Mutating a nanobody against a glycosyl hydrolase 115 C-terminal domain-containing protein

A phenylalanine in a loop near the start of the target chain marks this site, which also takes in several strands and other loops. The target is a glycosyl hydrolase 115 C-terminal domain-containing protein from Clostridiaceae, possibly just one domain of it. Nothing here has been assayed: all structures and effects on binding are a model's predictions.

Target sequence: MDVAIKFPICNIIACEDIAINSEQKMYICNPFTGSSGKIMKRFFTYTVIQGIPNGEQIFKIQLLDSGNKLVKQTDETKVKVEENLIRAKTQWTNIMFQQSGEHSLRVLLKCNNFFEVIGSSNLYIK

Starting nanobody: QVQLVESGGGLVQAGGSLRLSCAASRRDYAFYATAWFRQAPGKEREFVAKIYSYGGITTYGDSVKGRFTISRDNAEYLVYLQMDSLKPEDTAVYYCAALVKASRTTSSSRFDYWGQGTQVTVSS

The two are predicted to dock like this:
């Protein structure tokens, strides 16, 4: 039985580091929702996308400023999805914030040759 | 900067039909959702319909369900509102709006970009 397309569940968290210990346990180190500094030399995002079709999927992540202008985006990431799930660690380097206020991290999935926004979270820059 | 431009408004008899179009000024900017709102004189802006870019999933305000259809043409970067079985109560300025961040909102205050509006007048 075919079911109607369901909207995926997408979560993205910014953090200072992502570590994996010798027992293969993942640690999200010092997650944050904002920064008081205008320059971030290095940080990470952890992204979980649930309820998407299996097979080849392409996604990217965008960081937008408080005026919804692009600060930086990742390259397109091709992934072979199994169990309807993506888990992704993304490193960000040398991000300079020109604006204060509510920024956003947006996750985009490629559908029929178009990137479509499937999730976001806020990042507040003082 | 992203701008939205509505077209297709006008005068129509009750029971008639109109199709509104919304064009974005930038084809390379993805929205989470595009919606139509309307505002009659002396009333608050009212949610009409929304289409999510993912999967083209749609939602409608109660007063228009079954009469209005929101749709899109991704190749032309257009969003449409087909309005059938129009009533005098549908008379309003119709606004296209776009949502940049993921949210299930129908609140107009959460939408990031707005068109200038197009007048729809339904005469009895």
């Amino acid at each position: 039985m075919d079911v109607a397309i369901k909207f995926p569940i997408c979560n993205i968290i910014a953090c200072e580091d992502i570590a994996i210990n010798s027992e293969q346990k993942m640690y999200i180190c010092n997650p944050f929702t904002g920064s008081s500094g205008k320059i971030m030399k290095r940080f990470f995002t952890y992204t979980v996308i649930q309820g998407i079709p299996n097979g080849e999927q392409i996604f990217k992540i965008q960081l937008l400023d408080s005026g919804n202008k692009l600060v930086k985006q990742t390259d397109e990431t091709k992934v072979k999805v199994e169990e309807n799930l993506i888990r992704a660690k993304t490193q960000w380097t040398n991000i300079m914030f020109q604006q204060s206020g509510e920024h956003s991290l947006r996750v985009l999935l490629k559908c029929n040759n178009f990137f479509e926004v499937i999730g976001s979270s806020n990042l507040y820059i003082k | 900067q992203v701008q939205l431009v509505e077209s297709g408004g006008g005068l129509v008899q009750a029971g008639g039909s109109l199709r509104l179009s919304c064009a974005a000024s930038r084809r390379d900017y993805a929205f989470y959702a595009t919606a139509w709102f309307r505002q009659a004189p002396g009333k608050e802006r009212e949610f009409v319909a929304k289409i999510y870019s993912y999967g083209g999933i749609t939602t409608y305000g109660d007063s228009v369900k079954g009469r209005f259809t929101i749709s899109r043409d991704n190749a032309e970067y257009l969003v449409y509102l087909q309005m059938d079985s129009l009533k005098p109560e549908d008379t309003a300025v119709y606004y296209c709006a776009a949502l940049v961040k993921a949210s299930r909102t129908t609140s107009s205050s959460r939408f990031d970009y707005w068109g200038q509006g197009t007048q729809v007048t339904v005469s009895s």

Residues are numbered sequentially along each chain, not by an antibody scheme. Each trial mutates the parent sequence, the best design so far, and is compared with it.

1. What happens with Tyr29 to Lys in the binder's CDR1, where the tyrosine hydrogen-bonds to the backbone of target Asn68? Computed binding goes down, and the mutation is dropped. Lysine makes the same bond, while binder Tyr54 and Gly55 lose their backbone bonds to target Glu116. A flexible cation may suit the neighbourhood of target Arg106 less well than a ring.

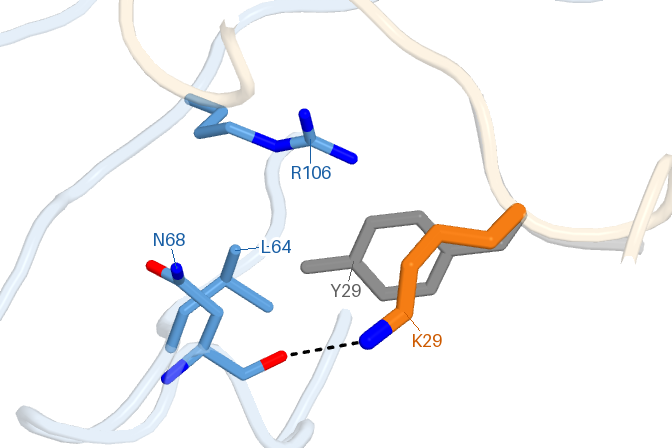
Tyr29 to Lys, with the old side chain gray, the new one orange, and target Leu64, Asn68 and Arg106 blue. Here and below, any dashes link polar atoms that lie close in one sampled model; the text follows the consensus of the predictions, so the two can differ.

2. What about Gly55 to Ala in CDR2, where the glycine backbone bonds to target Glu116? Predicted binding is about the same, so the parent sequence stays. Alanine has no lasting target contact, and binder Tyr32 leaves target Phe7, suggesting that neither lost contact is essential.

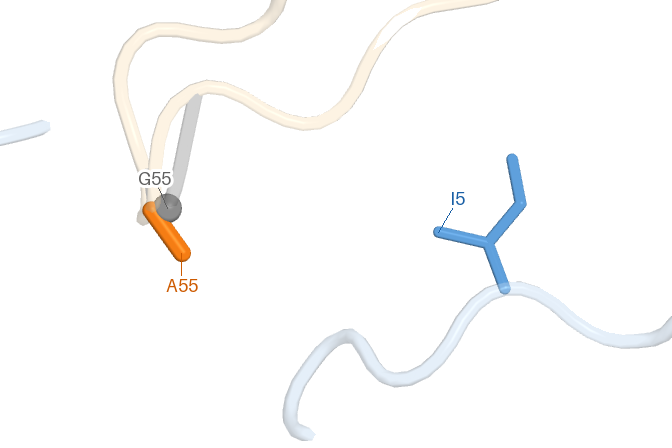
Gly55 to Ala, shown with target Ile5.

3. How do Tyr29 to Gln, Ala30 to Trp and Ser53 to His fare together? Tyr29 bonds to target Asn68, the Ala30 backbone bonds to target Arg106, and Ser53 rests against target Glu116. The set is expected to hurt and is not kept. Trp30 retains the backbone bond and reaches target Leu108 and Phe115, but Gln29 and His53 only graze the target. The losses may outweigh the added packing, though no single mutation can be blamed.

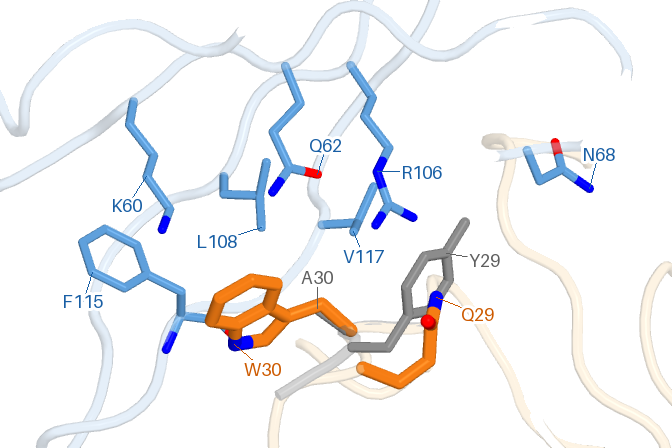
Ala30 to Trp and Tyr29 to Gln, with target Asn68, Arg106, Leu108 and Phe115.

4. What follows from Tyr29 to Gln, Ser53 to Tyr and Tyr54 to Lys? Tyr29 and Ser53 meet target Asn68 and Glu116 respectively, while Tyr54 lies against target Phe7, Pro8, Leu109, Cys111 and Ile118. By the model, the variant is far less likely to bind, and it is discarded. No reliable bound arrangement emerges. Placing a charge on that hydrophobic patch is a plausible cause, but is not tested alone.

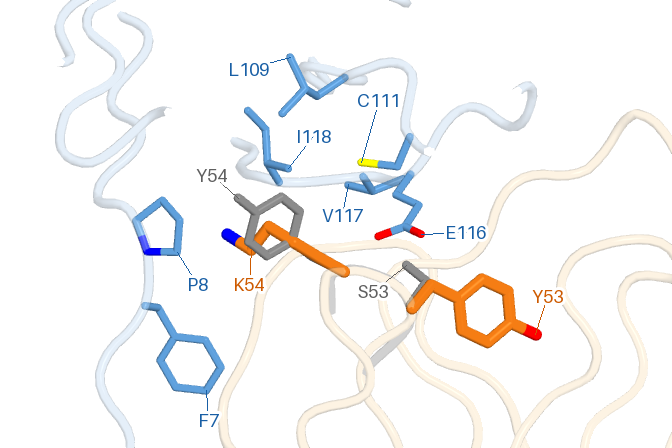
Tyr54 to Lys and Ser53 to Tyr, with target Phe7, Pro8, Leu109, Glu116 and Ile118.

5. What does Val100 to Ile do in CDR3, where valine touches target Asn68 and Arg106 and bonds to the latter through its backbone? Computed binding holds roughly level, and valine stays. Isoleucine keeps the bond and the Asn68 contact but no longer lies against Arg106. A slightly larger aliphatic group seems tolerable.

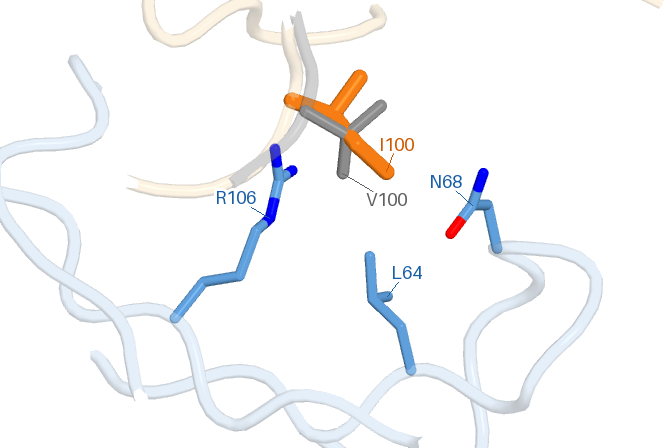
Val100 to Ile, with target Leu64, Asn68 and Arg106.

6. And Val100 to Tyr, at the same spot beside target Asn68 and Arg106? Computed binding goes down sharply, leaving the parent sequence in place. Tyrosine keeps the backbone bond and reaches target Leu64, but binder Tyr29 loses its bond to Asn68. The ring may crowd the area where CDR1 and CDR3 meet.

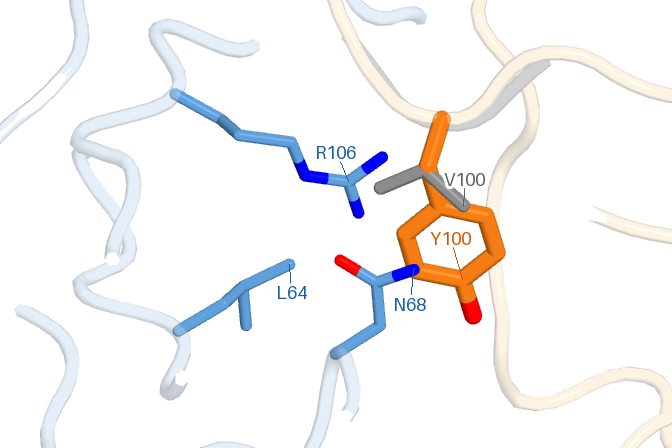
Val100 to Tyr, with target Leu64, Asn68 and Arg106.

7. What is the effect of Tyr32 to Gln in CDR1, where the ring contacts target Phe7, Val117 and Ile118? It is expected to hurt badly and is rejected. The model cannot place the nanobody with confidence, probably because a polar amide is a poor substitute for a broad ring on this nonpolar surface.

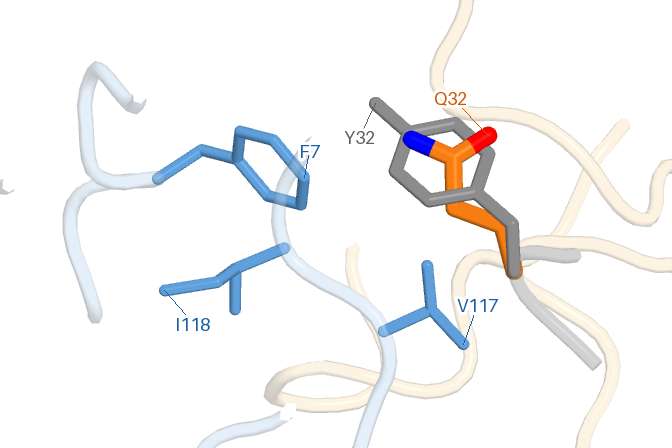
Tyr32 to Gln, with target Phe7, Val117 and Ile118.

8. How does the binder respond to Tyr32 to Leu, Ile57 to Arg and Lys101 to Arg? Tyr32 and Ile57 touch the patch around target Phe7, while Lys101 forms a salt bridge with target Glu102 and rests on Ser104. Computed binding goes far down, and none is kept. Arg101 preserves the bridge and adds hydrogen bonds, and Arg57 still meets Phe7. However, Leu32 reaches only target Val117, and binder Tyr52 and Tyr54 come away from Phe7. Extra polar contacts apparently cannot make up for the lost aromatic packing.

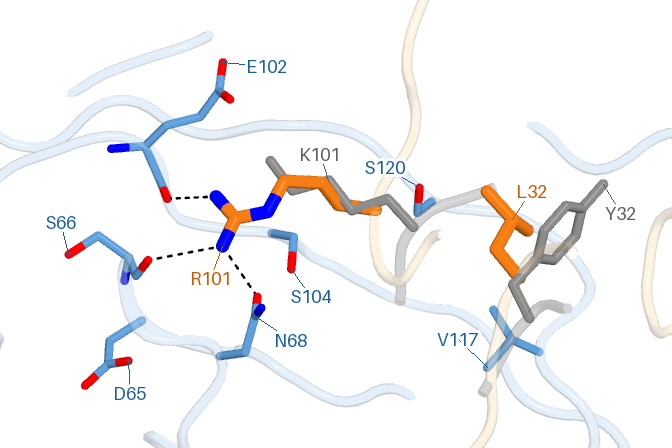
Lys101 to Arg and Tyr32 to Leu, with target Ser66, Asn68, Glu102 and Val117.

9. What comes of Tyr29 to Phe, Tyr52 to Lys and Tyr113 to Phe? Tyr29 bonds to target Asn68, Tyr52 leans on target Phe7, and Tyr113 brushes target Gly67 and Asn68. The model finds this variant much less likely to bind, so it is set aside. It has no dependable pose. Losing the ring beside Phe7 may matter, but the other mutations could contribute.

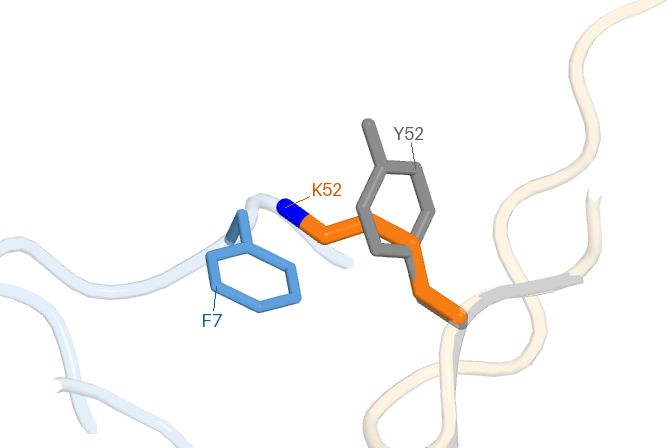
Tyr52 to Lys beside target Phe7, with the variant laid onto the parent's pose.

10. What if Tyr32 to Ile, Tyr54 to Phe and Lys101 to Pro are combined? The tyrosines cover the patch around target Phe7 and Ile118, and the lysine pairs with target Glu102. The combination is expected to hurt greatly and is dropped. No convincing complex is predicted. The missing ring at 32, the lost charge and proline's backbone constraint are all possible causes.

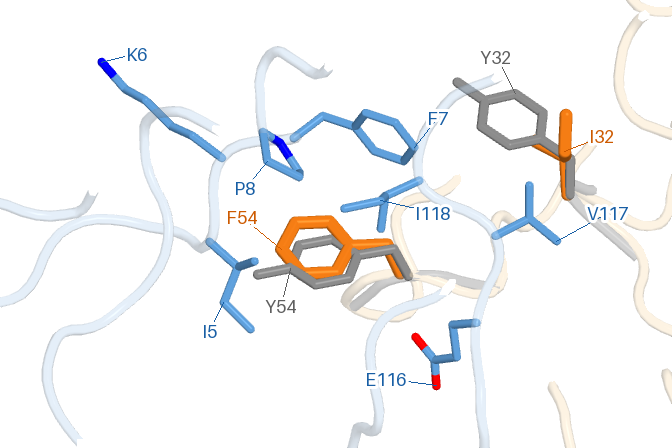
Tyr54 to Phe and Tyr32 to Ile, laid onto the parent's pose, with target Phe7, Pro8, Val117 and Ile118.

11. What does Asp112 to Tyr do in CDR3, where aspartate hydrogen-bonds to target Asn68? Computed binding goes up, and the mutation joins the parent sequence. Tyrosine bonds to the backbone of target Gly67 and lies over Gly67 and Asn68. Covering this loop probably supplies the gain, which comes even though binder Tyr54 and Gly55 lose their backbone bonds to target Glu116.

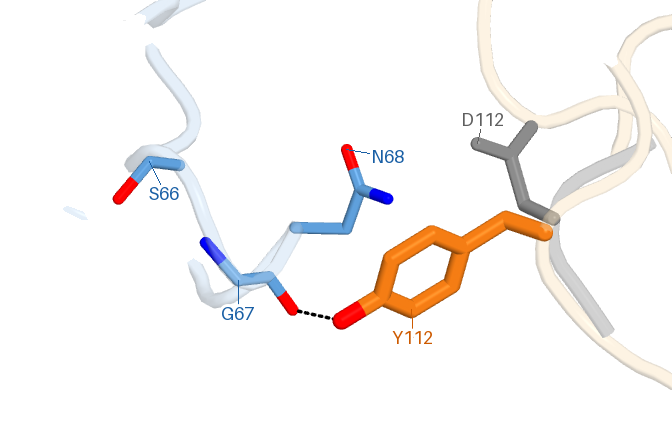
Asp112 to Tyr, with target Ser66, Gly67 and Asn68.

12. How does Tyr32 to Gly fare, at the position facing target Phe7, Val117 and Ile118? By the model, binding becomes far less likely, so tyrosine remains. The nanobody finds no well-defined placement. Glycine leaves the patch uncovered and may loosen CDR1, consistent with a need for the ring.

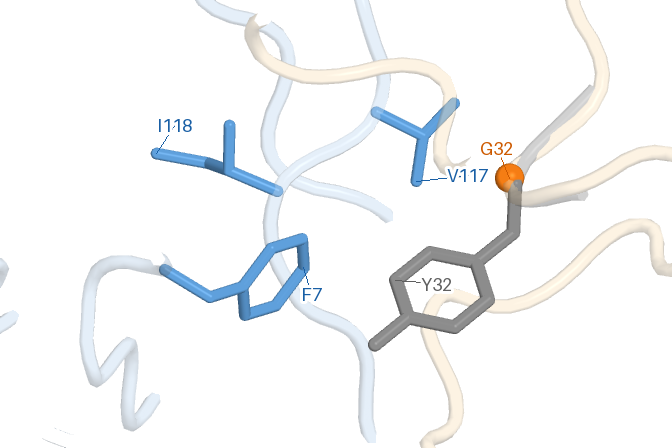
Tyr32 to Gly, with target Phe7, Val117 and Ile118.

13. What about Ala30 to Tyr, where the alanine backbone bonds to target Arg106? Computed binding goes down steeply, and the mutation is discarded. The bond survives and the ring meets target Leu108 and Phe115, so the contacts do not explain the drop. The added bulk might strain CDR1.

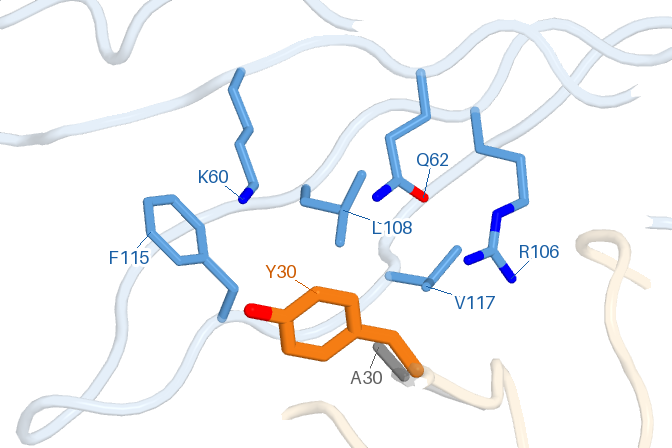
Ala30 to Tyr, with target Arg106, Leu108 and Phe115.

14. What happens with Tyr52 to Phe in CDR2, where the ring sits against target Phe7? The variant is about as likely to bind, by the model, and the parent sequence is unchanged. Phenylalanine makes the same contact, which suggests that the hydroxyl adds little.

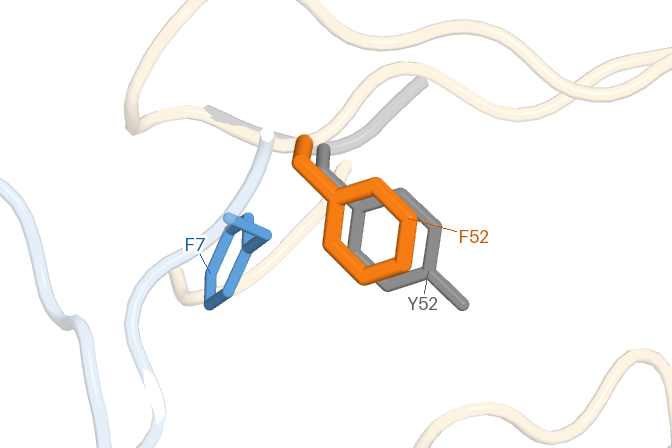
Tyr52 to Phe, beside target Phe7.

15. What follows from Tyr29 to Ser, at the position that bonds to the backbone of target Asn68? It is expected to hurt and is not adopted. Serine makes no persistent contact with the target, probably because its hydroxyl sits on too short a side chain to reach.

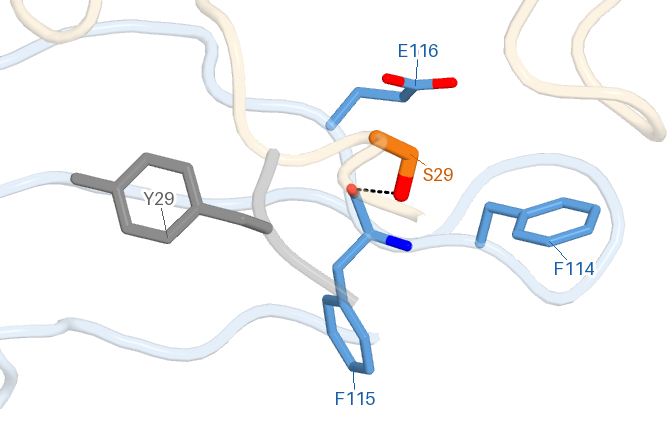
Tyr29 to Ser, with the old binder laid onto the new pose and target Phe114, Phe115 and Glu116 drawn.

16. And Ala30 to Gly, where the backbone bonds to target Arg106? This is expected to help, and it is carried forward. The bond remains, binder Tyr29 adds its own backbone bond to Arg106, and binder Phe31 pairs backbone to backbone with target Val117. Glycine's small size and flexibility may let CDR1 settle against the target's strands.

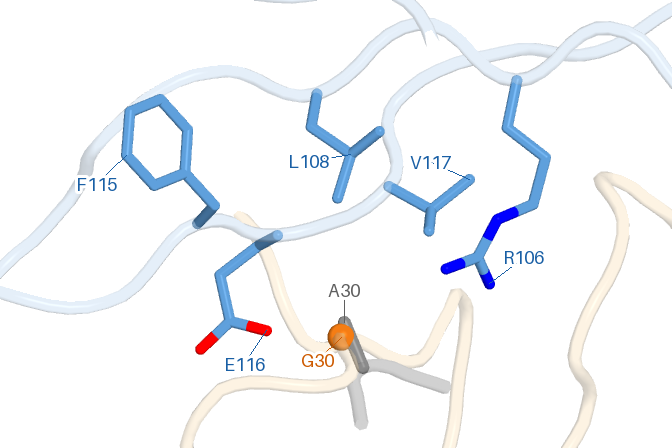
Ala30 to Gly, with target Arg106, Leu108, Phe115 and Val117.

17. How do Thr34 to Lys, Tyr52 to Phe and Arg110 to Lys fare together? Tyr52 touches target Phe7, while Thr34 in CDR1 and Arg110 in CDR3 have no regular target partner. Computed binding goes up, and all three are kept. Phe52 still meets Phe7, and neither lysine steadily engages the target. Binder Phe31 gains a backbone bond to target Glu116 as binder Arg72 loses its salt bridge there. Tyr52 to Phe alone is neutral in trial 14, so the lysines may act indirectly, but the contacts give no clear explanation.

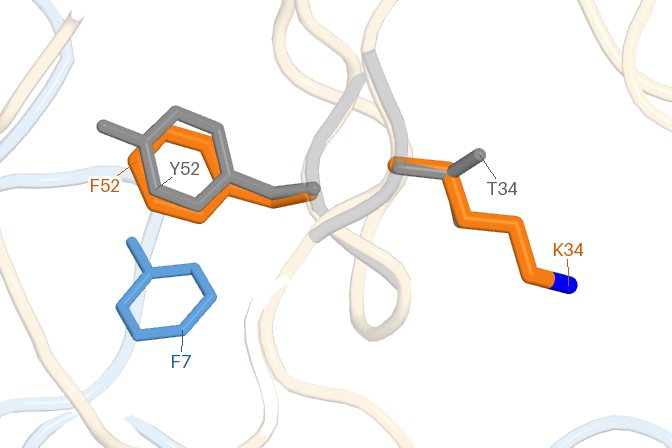
Tyr52 to Phe and Thr34 to Lys, with target Phe7.

The best design carries Ala30 to Gly, Thr34 to Lys, Tyr52 to Phe, Arg110 to Lys and Asp112 to Tyr. By the model, it is far more likely to bind than the starting nanobody, and its interface is predicted with confidence.

Final nanobody: QVQLVESGGGLVQAGGSLRLSCAASRRDYGFYAKAWFRQAPGKEREFVAKIFSYGGITTYGDSVKGRFTISRDNAEYLVYLQMDSLKPEDTAVYYCAALVKASRTTSSSKFYYWGQGTQVTVSS

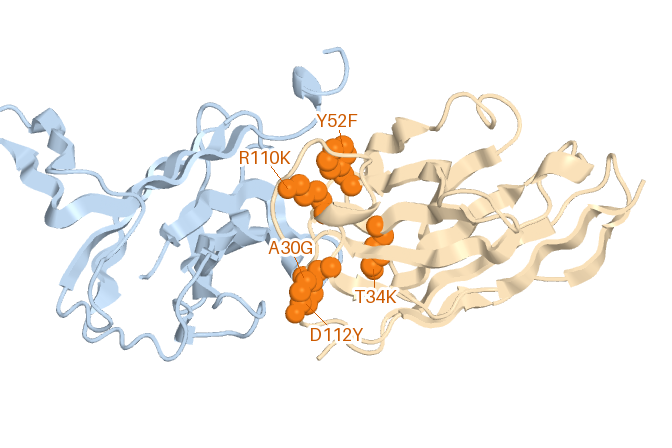
The whole final complex, with the target pale blue, the binder pale orange and side chains that differ from the start as orange spheres.

What does this target want from a binder? The predictions favor aromatic cover for the hydrophobic patch around target Phe7 and Ile118. Binder Tyr32, Tyr54 and either Tyr or Phe at 52 provide it, with Ile57 alongside. The evidence is firmest for Tyr32, since Tyr54 is only mutated in combination.

Along the strands, the predictions favor a close backbone fit, with glycine at binder position 30 and CDR1 bonding to target Arg106, Glu116 and Val117. At the target's Gly67 and Asn68 loop, they favor tyrosines at binder positions 29 and 112. Position 100 suits Val or Ile, and the final design retains Lys101 opposite target Glu102 and the backbone bond from Ala102 to target Ser120.

They argue against large rings at binder positions 30 and 100, Lys or Ser at 29, and removing rings from around target Phe7. Added contacts alone are a poor guide, since several variants gain them while computed binding goes down.